How do you hold on to a helical surface that mixes opposite charges with small, nonpolar side chains? The acids and bases need suitable partners, and the shallow patches between them need a close fit. That is the problem posed by our target, an Smr domain-containing protein from Actinomycetes, and we approach it with an antibody Fv.

The target sequence: MKLKLDLHDIFNKGHDIDRALRGIMDEAVAKKATLVEIIPGKGSGQLKKRVLRFLDQKDVKQLYHRVEKDSKNFGRLFVHFRWK

The starting antibody: VH: QVQLQQSDAELVKPGASVKISCKASGYTLDKNLAHWVKQKPEQGLEWIGYILTQSDYTKYNEKFKGKATLTADKSSSTAYMQLNSLTSEDSAVYFCKMNIFEYWGQGTTLTVSS VL: DIVMTQSQKFMSTSLGNRVSVTCKASQNIFKFLAWFQQKPGQSPKTLIYSASTRHSGVPDRFTGSGSGTDFTLTINNVQSEDLAEYFCQQYLPGEYTFGGGTKLEIK

Numbering runs sequentially along each chain, and each design is compared with the parent sequence, the best one so far. All structures and outcomes here are computed, and would need testing in the laboratory.

## Design 1: VH D30Y and E102D

We begin with VH D30Y and E102D, and predicted affinity falls. In the parent, D30 only grazes target K32, while E102 in CDR-H3 rests against target A30 and forms a salt bridge with target K31. A shorter acid may struggle to reach that lysine, but the new complex is too uncertain to separate the two edits.

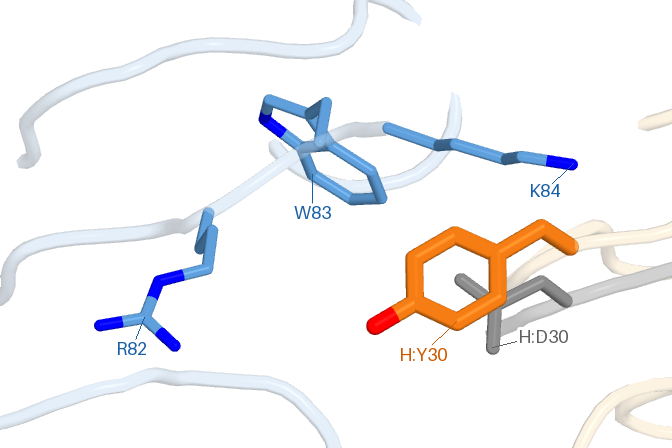
VH D30Y near target R82, W83 and K84, with the old side chain gray, the new one orange and the target blue. Each close-up shows one of several predicted models, with close polar atoms joined by dashes; a bond that most other predictions lack is treated as absent in the text.

## Design 2: VH Y50I and VL Y49R

With VH Y50I and VL Y49R, the modelled interaction gets weaker. VH Y50 hardly meets target R22, whereas the framework residue VL Y49 lies against target K31. No reliable arrangement emerges, though arginine beside lysine suggests charge repulsion as one possible cause.

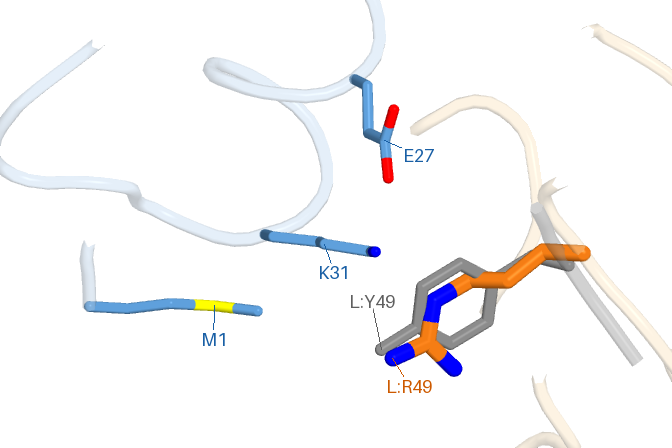
VL Y49R with target M1, E27 and K31.

## Design 3: VL Y96H

VL Y96H is predicted to bind more weakly. This CDR-L3 tyrosine hydrogen-bonds to target D26. Histidine can also donate a hydrogen bond, but may be too short here; its placement is unresolved.

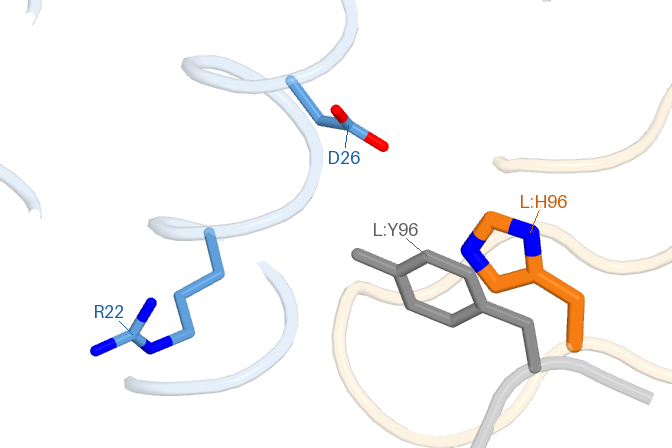
VL Y96H with target R22 and D26.

## Design 4: VH K31F and Y57I

For VH K31F with Y57I, the predicted effect is negative. VH K31 bonds to the backbone of target R82 and leans on target W83, while VH Y57 contacts target D59. Both replacements remove polar groups, and without a trustworthy structure either could be responsible.

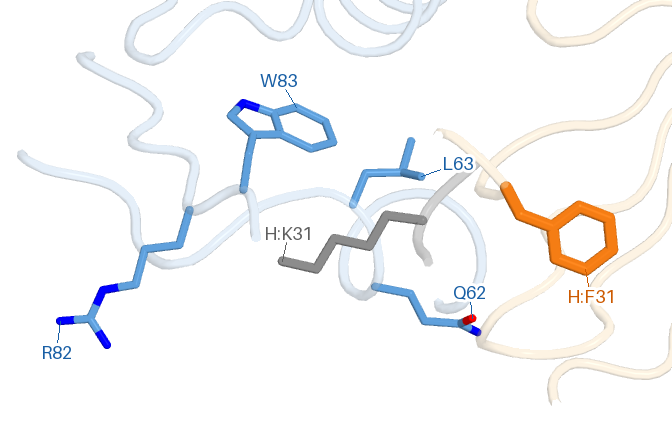
VH K31F, overlaid on the parent's pose, with target Q62, L63, R82 and W83.

## Design 5: VH S55Y

VH S55Y lowers predicted affinity. The CDR-H2 serine hydrogen-bonds to target Q62. Tyrosine carries its hydroxyl much farther out, which might spoil that geometry, although the docking is uncertain.

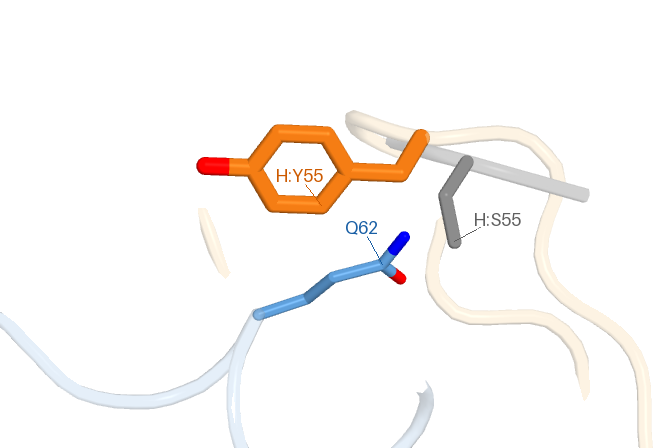
VH S55Y with target Q62.

## Design 6: VL F32Y and Y49H

Pairing VL F32Y with Y49H weakens the modelled interaction. F32 covers target A20 and G23, a flat patch where an added hydroxyl may fit poorly, and histidine offers target K31 a smaller ring than Y49 does. The complex is poorly defined, so neither explanation is established.

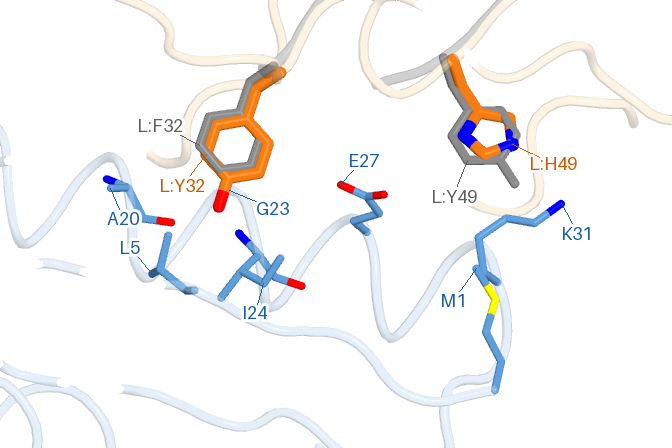
VL F32Y and Y49H, overlaid on the parent's pose, with target residues including A20, G23, E27 and K31.

## Design 7: VH N99F

Predicted affinity drops with VH N99F. The CDR-H3 asparagine sits against target V29 and A30. Those nonpolar neighbours might seem to invite phenylalanine, but no dependable fit appears, perhaps because the ring lacks room.

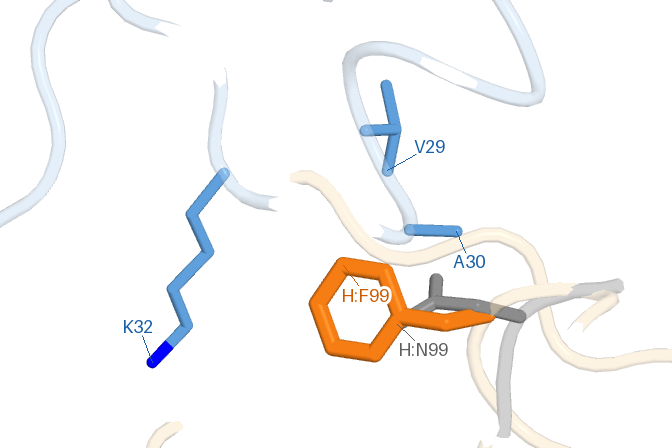
VH N99F with target V29, A30 and K32.

## Design 8: VL L92K

VL L92K has a negative predicted effect. The CDR-L3 leucine lies against target R19. We cannot place the lysine reliably, but a positive charge so near arginine is plausibly unfavorable.

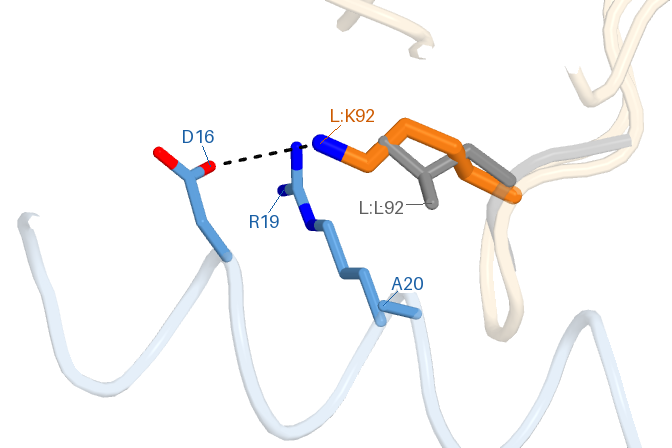
VL L92K with target D16, R19 and A20.

## Design 9: VH S55D

With VH S55D, the antibody is predicted to bind more weakly. Aspartate could in principle replace serine's hydrogen bond to target Q62, yet the pose is again unsettled. Taken with S55Y, this suggests a preference for a small, neutral side chain.

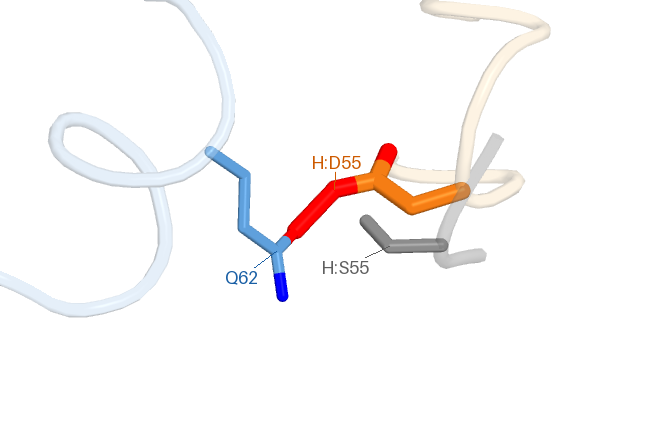
VH S55D with target Q62.

## Design 10: VH Y50N

VH Y50N leaves predicted affinity about the same. Tyrosine's marginal contact with target R22 disappears, and VH K59 now lies near that like-charged arginine. The ring seems dispensable, which points tentatively to VL Y49R as the trouble in design 2.

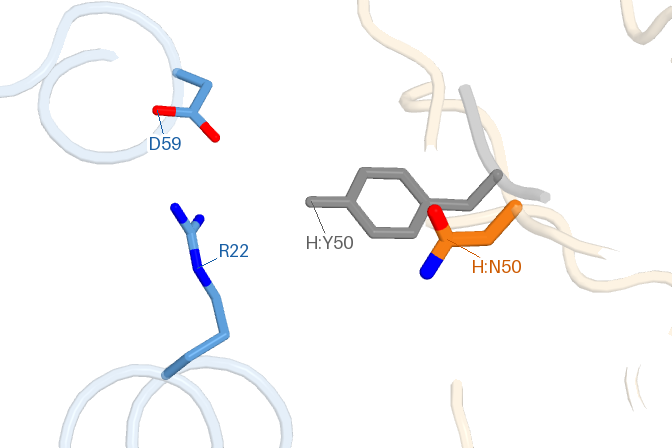
VH Y50N with target R22 and D59.

## Design 11: VH I100A

With VH I100A, predicted affinity rises. Isoleucine has no consistent target contact, yet the smaller alanine rests against target D26. Removing bulk probably lets CDR-H3 settle closer to the helix. This becomes the parent sequence.

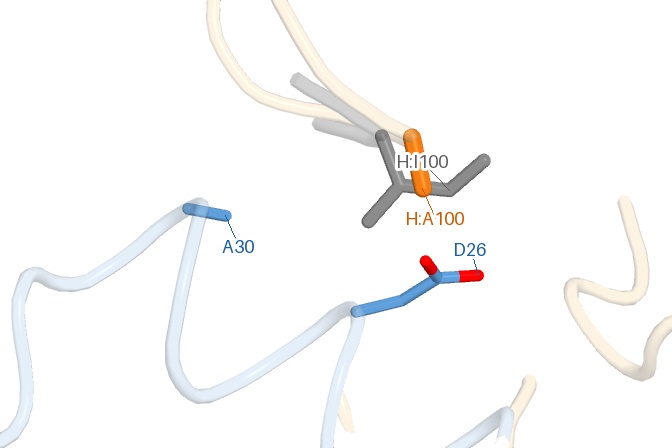
VH I100A with target D26 and A30.

## Design 12: VL Y91L

The modelled interaction gets weaker with VL Y91L. This CDR-L3 tyrosine both lies against target E27 and hydrogen-bonds to it. Leucine's position is uncertain, but it has no hydroxyl to offer the acid, a likely cost.

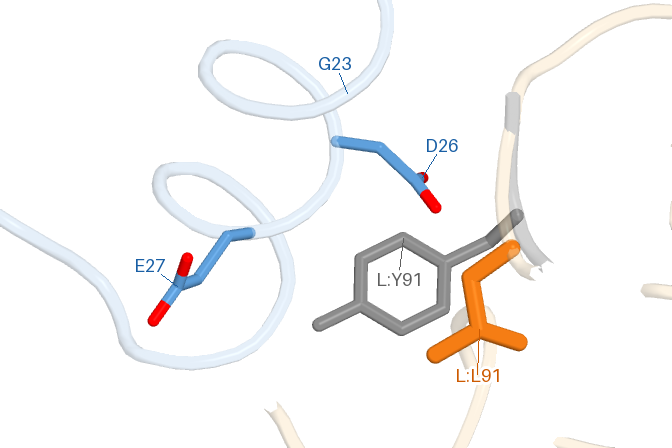
VL Y91L with target G23, D26 and E27.

## Design 13: VH K31N

VH K31N makes little predicted difference. Contact with target W83 persists, while the hydrogen bond to the target R82 backbone gives way to one from the VH backbone to target K32. The exchange appears even, and we keep the parent.

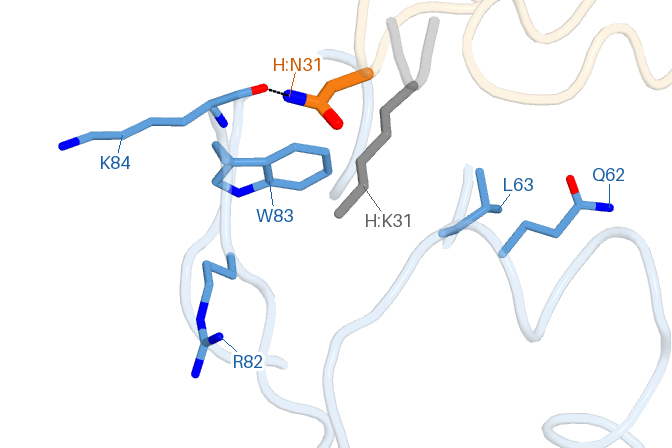
VH K31N with target Q62, L63, R82, W83 and K84.

## Design 14: VL L92Q

Predicted affinity holds steady with VL L92Q. Glutamine lies against target R19 as leucine does, so this spot apparently tolerates a neutral polar group. VL Q27 gains contact with target R19, VL Y96 with target D26, and VH K31 a backbone hydrogen bond to target K32, all without net benefit. The parent stays.

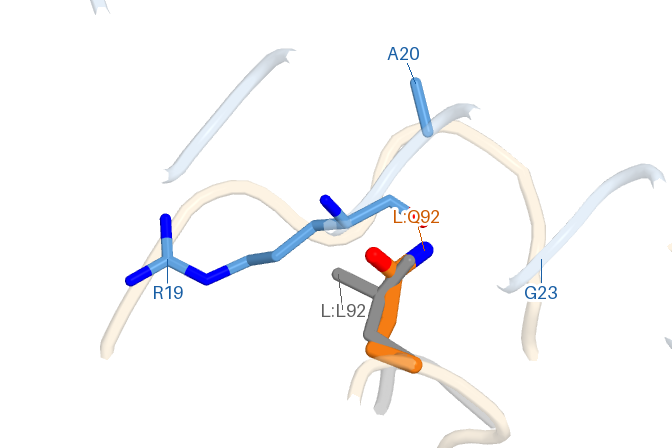
VL L92Q with target R19, A20 and G23.

## Design 15: VL L92G

VL L92G is predicted to bind much more tightly. Glycine gives up leucine's packing and only brushes target R19, R22 and G23. VL F30 now reaches target R19, while VL P93 loses contact with target R22. The VL Y96 and VH K31 gains recur, but design 14 has those too, so they hardly explain the jump. Glycine's tiny size and flexible backbone may let the loops seat better. We carry it forward with VH I100A.

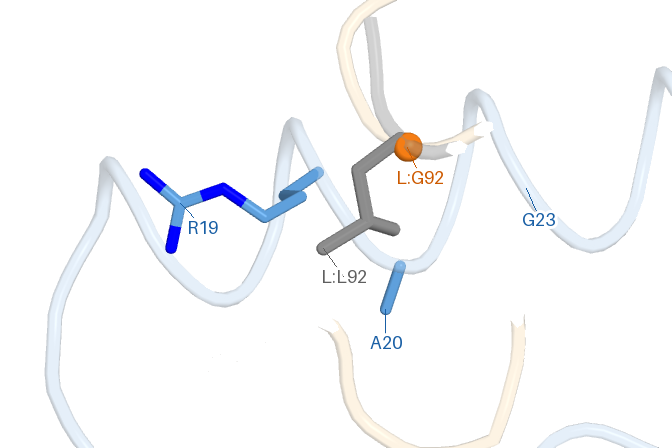
VL L92G with target R19, A20 and G23.

## Design 16: VH K31N and L33Y

Combining VH K31N and L33Y makes the modelled interaction stronger. Leucine only skims target D26, whereas tyrosine reaches the nonpolar target V29 and L63. N31 keeps the contacts with target K32 and W83, and bonds to the backbone of target K84 instead of R82. Elsewhere, VL Y91 gains target G23, while VH Y27 loses target K32 and VH N99 loses target V29. Since K31N alone was neutral on an earlier parent, tyrosine is the likelier contributor, though it is never tested alone. Both edits are kept.

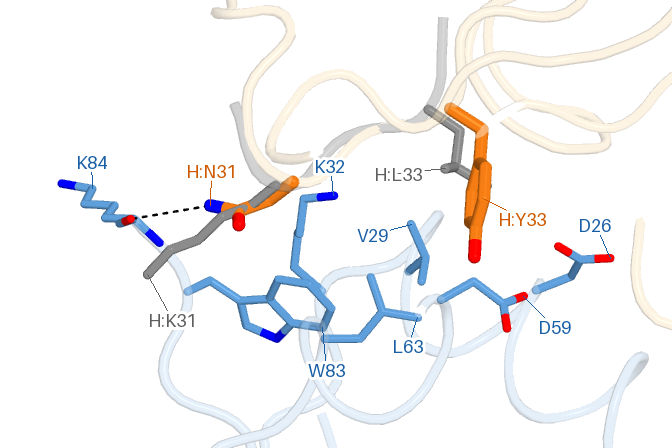
VH K31N and L33Y with target residues including V29, K32, L63, W83 and K84.

## What the target asks for

Design 16 is the best overall. It carries VH K31N, L33Y and I100A with VL L92G, has a confidently modelled interface, and is predicted to bind far more tightly than the start.

The final sequence: VH: QVQLQQSDAELVKPGASVKISCKASGYTLDNNYAHWVKQKPEQGLEWIGYILTQSDYTKYNEKFKGKATLTADKSSSTAYMQLNSLTSEDSAVYFCKMNAFEYWGQGTTLTVSS VL: DIVMTQSQKFMSTSLGNRVSVTCKASQNIFKFLAWFQQKPGQSPKTLIYSASTRHSGVPDRFTGSGSGTDFTLTINNVQSEDLAEYFCQQYGPGEYTFGGGTKLEIK

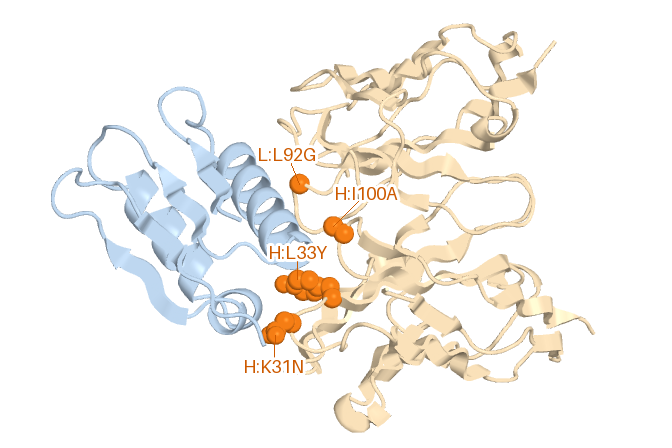
The final complex, with the target pale blue, the antibody pale orange and the changed side chains as orange spheres.

The predictions favor small residues where the CDR3 loops meet the helix: alanine at VH 100 and glycine at VL 92, whose backbone hydrogen-bonds to that of target G23 in the final model. They favor tyrosines at VL 91 and 96 for bonding to target E27 and D26, and serine at VH 55 for target Q62.

Aromatic rings supply much of the modelled packing: VL F30 and F32 around target R19, A20 and G23, VH F101 over target A30, and VH Y33 against target V29 and L63. Target K31 is met by the acid of VH E102 and the ring of VL Y49, while polar VH N31 and N32 engage target K32.

The predictions argue against bulk at VH 99, bulk or charge at VH 55, replacing the acid-binding tyrosines, and adding positive charge beside target R19 or, less certainly, target K31.